Engineer: How does a small protein cover a site where aromatic and aliphatic side chains lie among charges and backbone groups that need hydrogen bonds? The target is a bacterial DUF6314 domain-containing protein.

Target sequence: MFDLWQELQKINHYHYQSQPGANSVMGWAGAGSGDVTCELDDQQTLYFKEAGQFTLQQNGYTVDTQNEFIWQRLNEHQIKLLHSRFGRNNAVELFVLSYHAETQQWISDAAHVCADDLYSSTVQWQDNAVEFSWTITGPRKQENLHYRYTR

Starting minibinder: MEEFERDGNTITVYVDPDEDPENDITVVLVRDEDGNPVSAALFKGSDVTRDDIDGIDFANFLYLNPSSFKTEEDVRDFMRKVRNN

Computed backbone of the complex, before any changes:
Amino acid sequence: MFDLWQELQKINHYHYQSQPGANSVMGWAGAGSGDVTCELDDQQTLYFKEAGQFTLQQNGYTVDTQNEFIWQRLNEHQIKLLHSRFGRNNAVELFVLSYHAETQQWISDAAHVCADDLYSSTVQWQDNAVEFSWTITGPRKQENLHYRYTR
Amino acid sequence: MEEFERDGNTITVYVDPDEDPENDITVVLVRDEDGNPVSAALFKGSDVTRDDIDGIDFANFLYLNPSSFKTEEDVRDFMRKVRNN
């Protein structure tokens, strides 16, 4: 079994790519990378802080980025994902990831709905990395985001 | 520039307009009760509502290191670099 909970605790680095679809009017195409700092609380909540840089595809300008996800272990086969946004007191729930043994993937149980947009994700182990892929679909959006988390 | 309060924080929306509104860019800056920047995000466009800011639209947001934005001029300089490099 791909033990996402244990592997997340070992991550030190991320690489991130964003590729807006041809008809997407929002989102920033580009790539970035940086450091991951993990903080485990009560054995059930993992704060997953990303700090690094992102280079805009449009003009090559590099910006400093800072982001935080919160992973909450619900049971052996389910992990809830949240985003801290303005800080941990304002964290917002994205979705629950459930383990699918046939594919050895963690997959969002239900798409997160923000206005008319649907957010879903798949997490897999590949090449000694946690590969975390997002699909966002809406009236004005077709986005694919990809994180590669490594030790 | 629009400014409002949410949950004890001050949220400021900075728009850098373009001749073509589809090329506008927006920075949302969040300051705590002491006025310190605690969050910042970069948006493409200017069609950002208060509900968008409250939502989980993080994929359209490029979350920035907020410590670079102490003054309005810091934000304006940043937006010019985003547009012009």

Analyst: The structures here are models, so every effect on binding is a prediction rather than a measurement. Each mutant is compared with the reference, the best design so far.

Engineer: What does V82→H do in the binder's third helix?

Analyst: Computed binding stays about level, so the reference stands. Valine rests against target W28 and Y61, whereas histidine only grazes Y61 and V63. The pose shifts, and new contacts with target M26 and R140 may compensate.

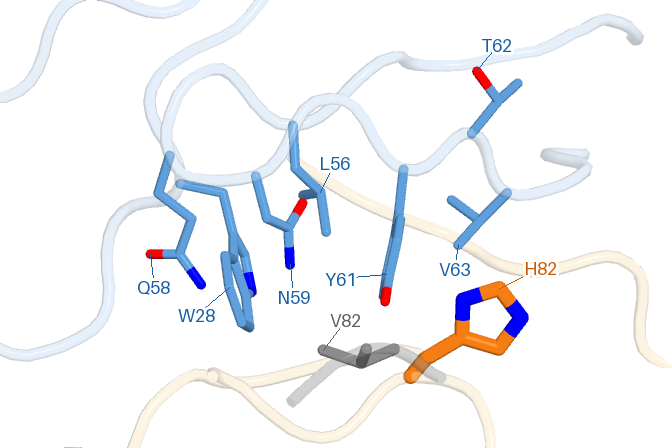
V82→H near target W28, Y61 and V63, with the old side chain gray, the new one orange and target residues blue. Only one of the repeated predictions is pictured each time, with dashes for its possible hydrogen bonds; the text counts only contacts that most of the models share.

Engineer: And L62→F/Y63→E/K81→L?

Analyst: The modelled interaction gets weaker, and the mutant is dropped. In the binder's loop, F62 adds target Y16, while E63 keeps the backbone bond to target Q66 but loses tyrosine's packing against H83 and R85. Binder L81 still meets target Y61. The lost ring is a plausible cause, though not isolated here.

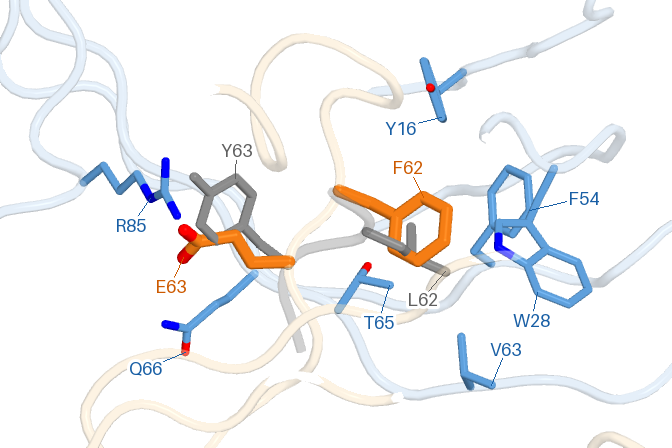
L62→F and Y63→E with target Y16, F54, Q66 and R85.

Engineer: What about D54→Y, in the first helix?

Analyst: It is predicted to strengthen binding and becomes the reference. Aspartate offers a backbone hydrogen bond to target R85; tyrosine instead lies against target F86, which binder N9 and V38 now also reach. Covering that aromatic loop residue probably helps.

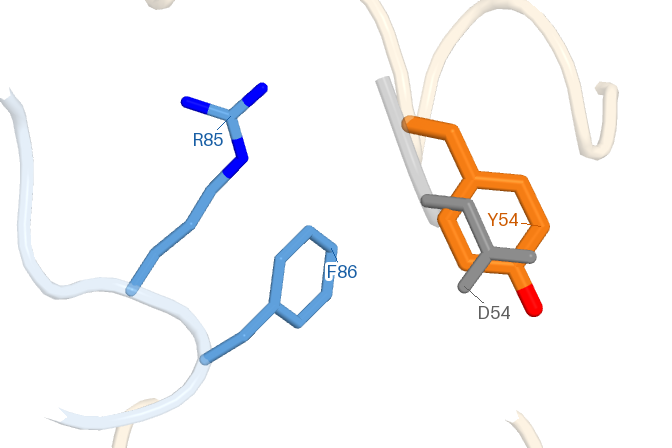
D54→Y beside target R85 and F86.

Engineer: How does Y63→Q fare?

Analyst: Computed binding goes down, so tyrosine stays. Glutamine preserves the backbone bond to target Q66 and the contact with N67, but not the packing against H83 and R85. That suggests the ring contributes in this setting.

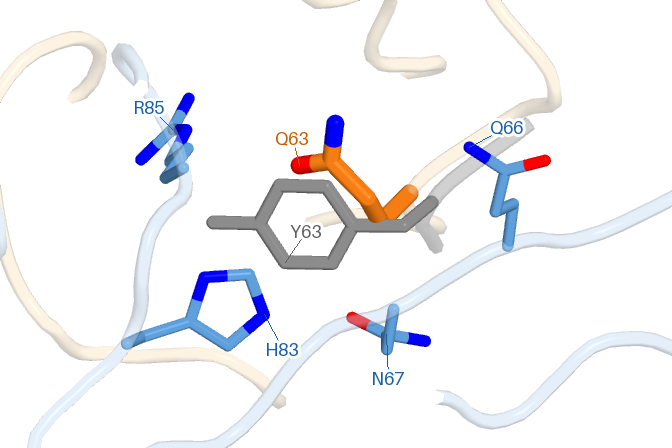
Y63→Q among target Q66, N67, H83 and R85.

Engineer: And its neighbour, L64→I?

Analyst: The predicted effect is neutral, and the edit is not kept. Both isomers touch target V63, which seems indifferent to their branching.

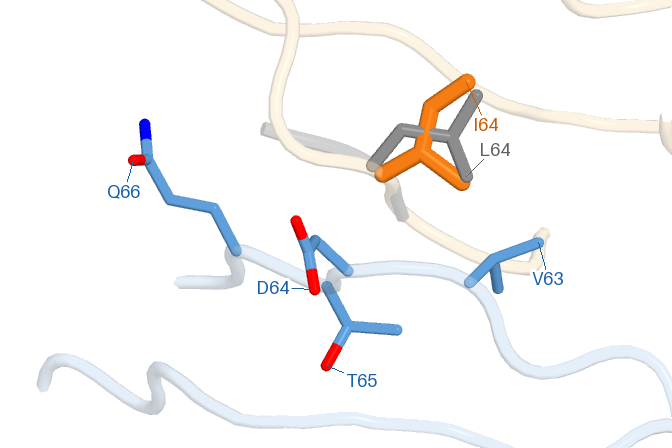
L64→I alongside target V63 and T65.

Engineer: What happens with V82→D?

Analyst: This is predicted to weaken binding, so valine remains. Aspartate gives up target W28 and Y61 and hardly reaches L56 or N59. A charge beside those rings is probably harder to accommodate than histidine is.

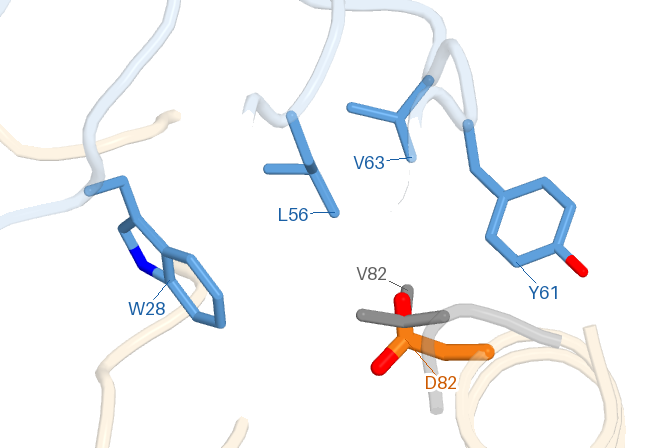
V82→D near target W28, L56 and Y61.

Engineer: And D57→M, in the second helix?

Analyst: Computed binding hardly moves, and the reference holds. Aspartate forms a salt bridge with target K141 but sits near the like-charged D117; methionine only brushes target R85. Losing an attraction and a repulsion together may even out.

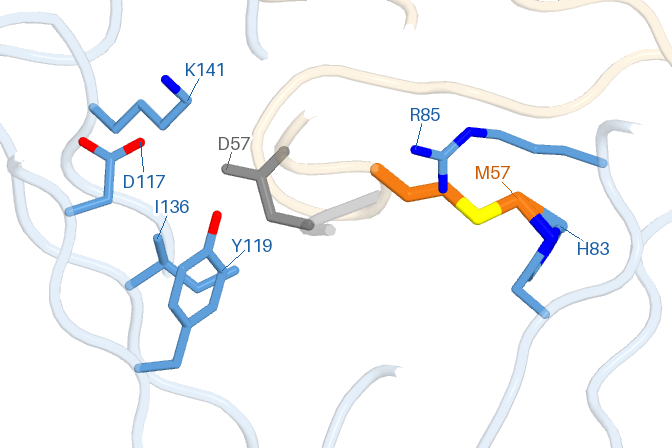
D57→M with target R85, D117, Y119 and K141.

Engineer: What does A59→P give?

Analyst: No real change is predicted, so alanine stays. It has no lasting contact, while proline reaches target W134 and I136. The contacts don't explain why that brings no gain.

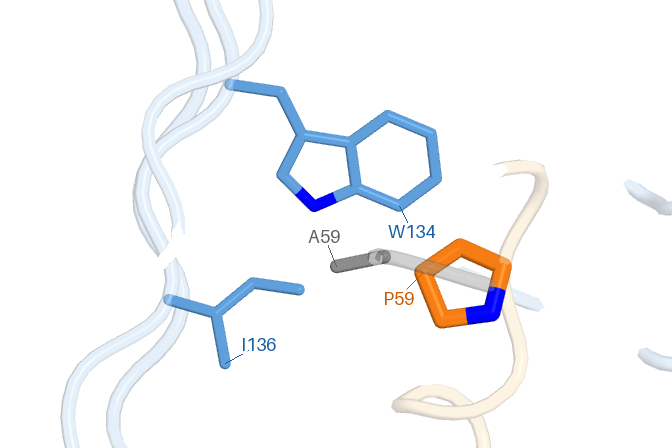
A59→P by target W134 and I136, with the old binder laid onto the new pose.

Engineer: How about L42→E/I56→V/Y63→F?

Analyst: The modelled interaction gets far weaker, and the set is discarded. The binder sits differently: position 42 loses its packing and backbone bond with target W28, position 56 moves from target Y119 to M26, and position 63 leaves target Q66 for the region around Y16 and W134. A charge facing W28 may be the trigger, but the edits are not separated.

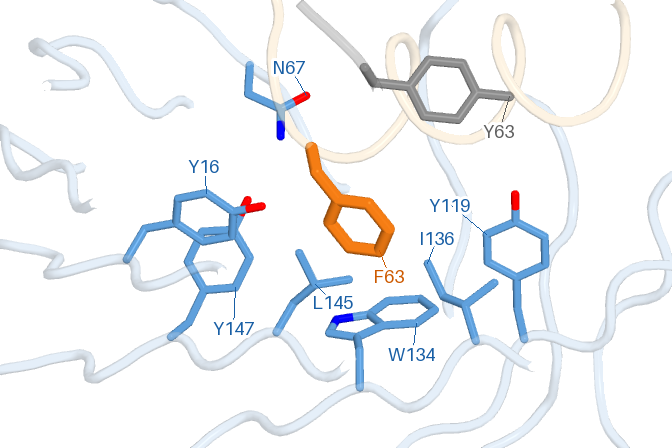
Y63→F with target Y16, Y119 and W134, the old binder overlaid on the new pose.

Engineer: And L42→M/N60→E/Y63→H?

Analyst: Predicted binding is much the same, leaving the reference in place. Methionine keeps leucine's contacts with target W28. Glutamate reaches target M26 and K141, though close to the negative E143, and histidine keeps the bond to target Q66 while losing H83 and R85. Gains and losses may cancel.

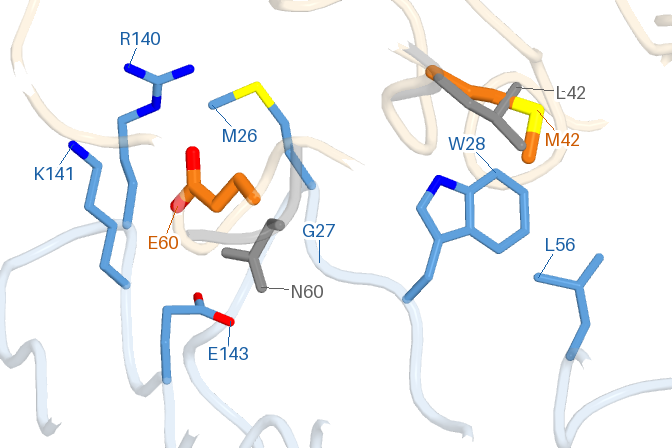
N60→E and L42→M near target M26, W28, K141 and E143.

Engineer: What comes of I56→K/N60→F/Y63→Q?

Analyst: Computed binding goes up, and all three edits pass into the reference. Binder N60 has no stable partner, but F60 nestles among target F69, L94, F95, W134 and L145, with a backbone bond to Y16. Binder K56 retains target Y119 and adds a hydrogen bond to the backbone of L94. Glutamine again lacks tyrosine's contacts with target H83 and R85. Since it is unfavourable alone, the gain likely comes from the other edits, perhaps by filling that hydrophobic pocket, though neither is isolated.

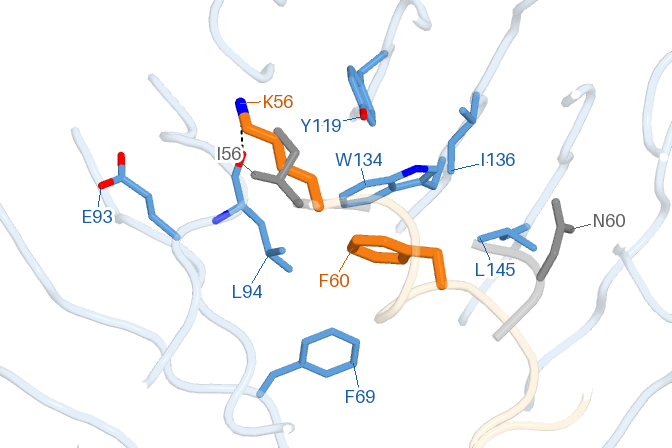
N60→F and I56→K among target F69, L94, Y119 and W134, with the old binder laid onto the new pose.

Engineer: What about L62→G?

Analyst: The predicted effect is negative, so leucine is retained. It leans on target F54, and glycine has no side chain to do so. Extra loop flexibility could add to the cost.

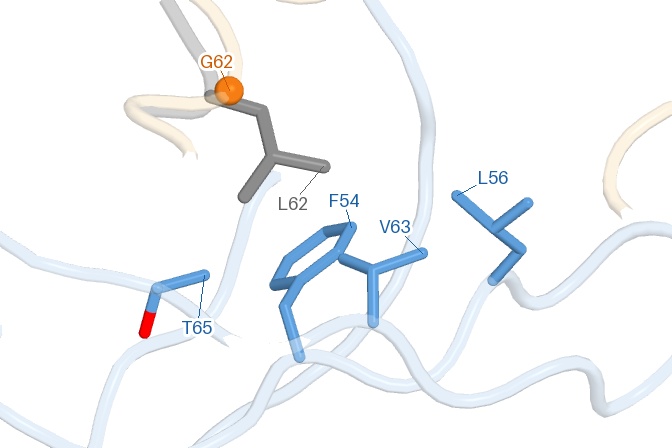
L62→G facing target F54, L56, V63 and T65.

Engineer: And N65→R?

Analyst: It roughly ties with the reference in computed binding and is left out. Arginine keeps the backbone pairing with target D64 and adds a salt bridge to it. That attraction may barely repay the cost of ordering and desolvating a long side chain.

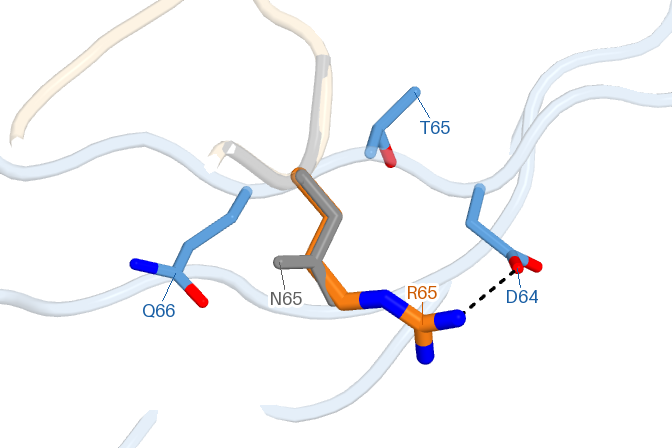
N65→R beside target D64, T65 and Q66.

Engineer: How does L62→K/Q63→I/N65→D compare?

Analyst: Computed binding goes down sharply, and none is kept. Lysine loses target F54, and isoleucine loses the backbone bond to target Q66, while aspartate still pairs with target D64. The loop appears to forfeit two adjacent anchors at once.

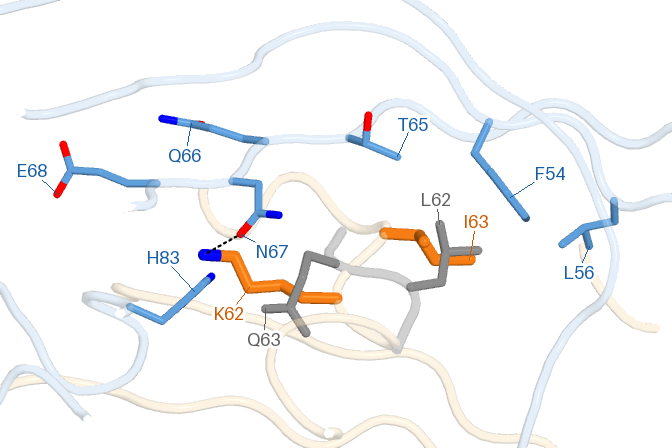
Q63→I and L62→K with target F54, T65, Q66 and N67.

Engineer: What of Y54→N/K56→P/N65→D?

Analyst: The modelled interaction is about as strong, so the reference is unchanged. Asparagine loses target F86 but keeps the backbone bond to R85. Proline touches target L94 and Y119 without lysine's hydrogen bond, and aspartate stays paired with target D64. New bonds from binder N9 to target F86 and binder A59 to target N67 may make up the difference.

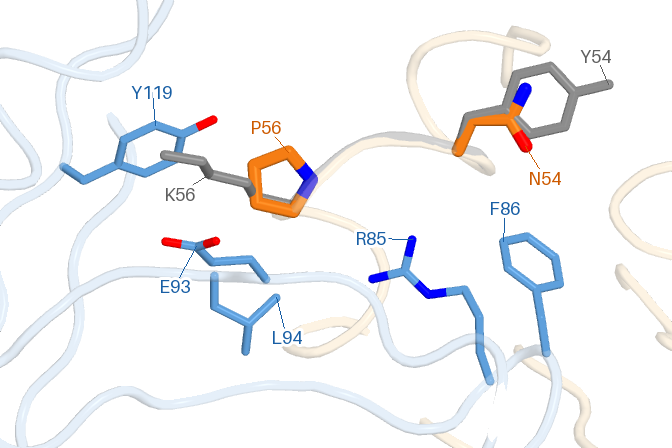
K56→P and Y54→N near target R85, F86, L94 and Y119.

Engineer: And S39→D/L42→W/G45→R?

Analyst: The predicted effect is strongly negative, and the set is rejected. Locally it looks attractive: aspartate trades a hydrogen bond for a salt bridge with target R85, tryptophan extends beyond target W28 to F54, L56 and V63, and arginine settles against target V25. But the pose shifts, binder N9 and I11 leave target F86, and binder F43 loses its backbone bond to target W28. The bulky tryptophan may displace the binder, though any of the edits could contribute.

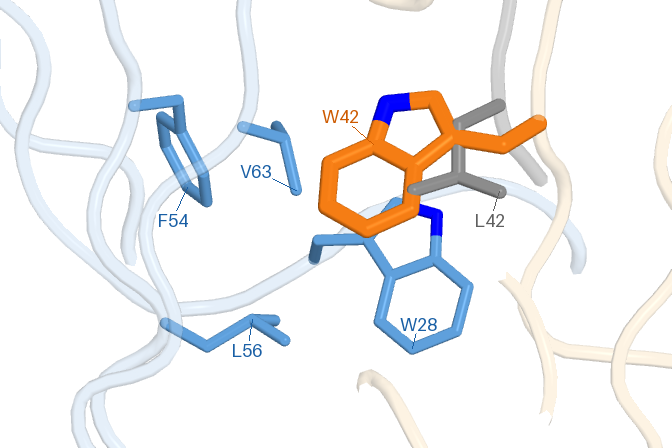
L42→W among target W28, F54, L56 and V63.

Engineer: What does D47→S/Y54→V/L62→S do?

Analyst: It is predicted to weaken binding and is not adopted. Positions 47 and 54 keep their backbone bonds to target R140 and R85, but valine loses target F86 and binder S62 scarcely reaches target F54. Reduced packing is the likely cause, consistent with glycine at 62.

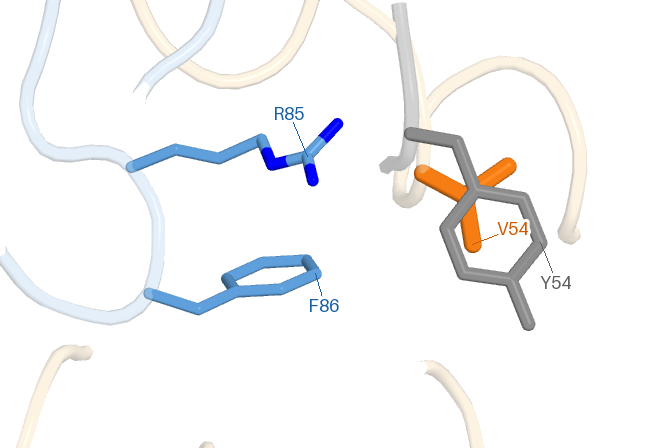
Y54→V beside target R85 and F86.

Engineer: Which design is best overall?

Analyst: The one carrying D54→Y/I56→K/N60→F/Y63→Q. Its computed binding is far stronger than the starting design's, and its interface is modelled with confidence.

Final sequence: MEEFERDGNTITVYVDPDEDPENDITVVLVRDEDGNPVSAALFKGSDVTRDDIYGKDFAFFLQLNPSSFKTEEDVRDFMRKVRNN

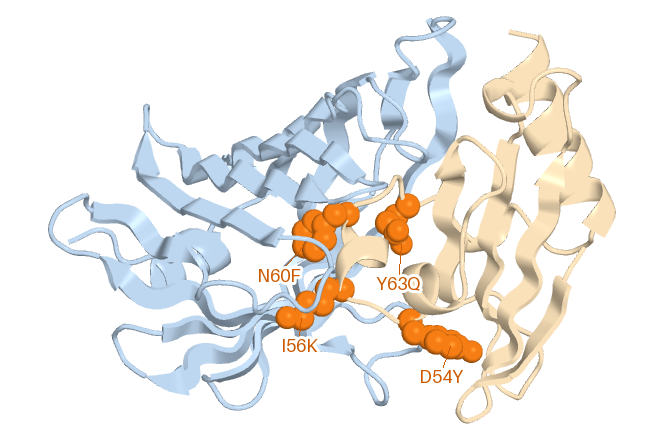
The final complex, with the target pale blue, the binder pale orange and side chains that differ from the start as orange spheres.

Engineer: So what does this target want from a binder?

Analyst: The predictions favor hydrophobic cover for its aromatic residues, framed by backbone hydrogen bonds. Tyrosine at binder position 54 suits target F86, although other contacts may substitute. Phenylalanine at 60 fills the pocket around target F69 and W134, with lysine at 56 bonding nearby, but their support comes from a combined mutant. Leucine at 62 covers target F54, a medium nonpolar side chain at 42 suits target W28, and valine at 82 meets target W28 and Y61. Binder positions 63 and 65 pair through the backbone with target Q66 and D64, with tyrosine preferred to glutamine at 63 when compared alone.

The predictions disfavor aspartate at 82 and glycine at 62 and, less certainly, polar side chains at 62, isoleucine at 63, and charge or great bulk at 42. An added salt bridge or contact is not enough to raise computed binding, especially when existing anchors are lost.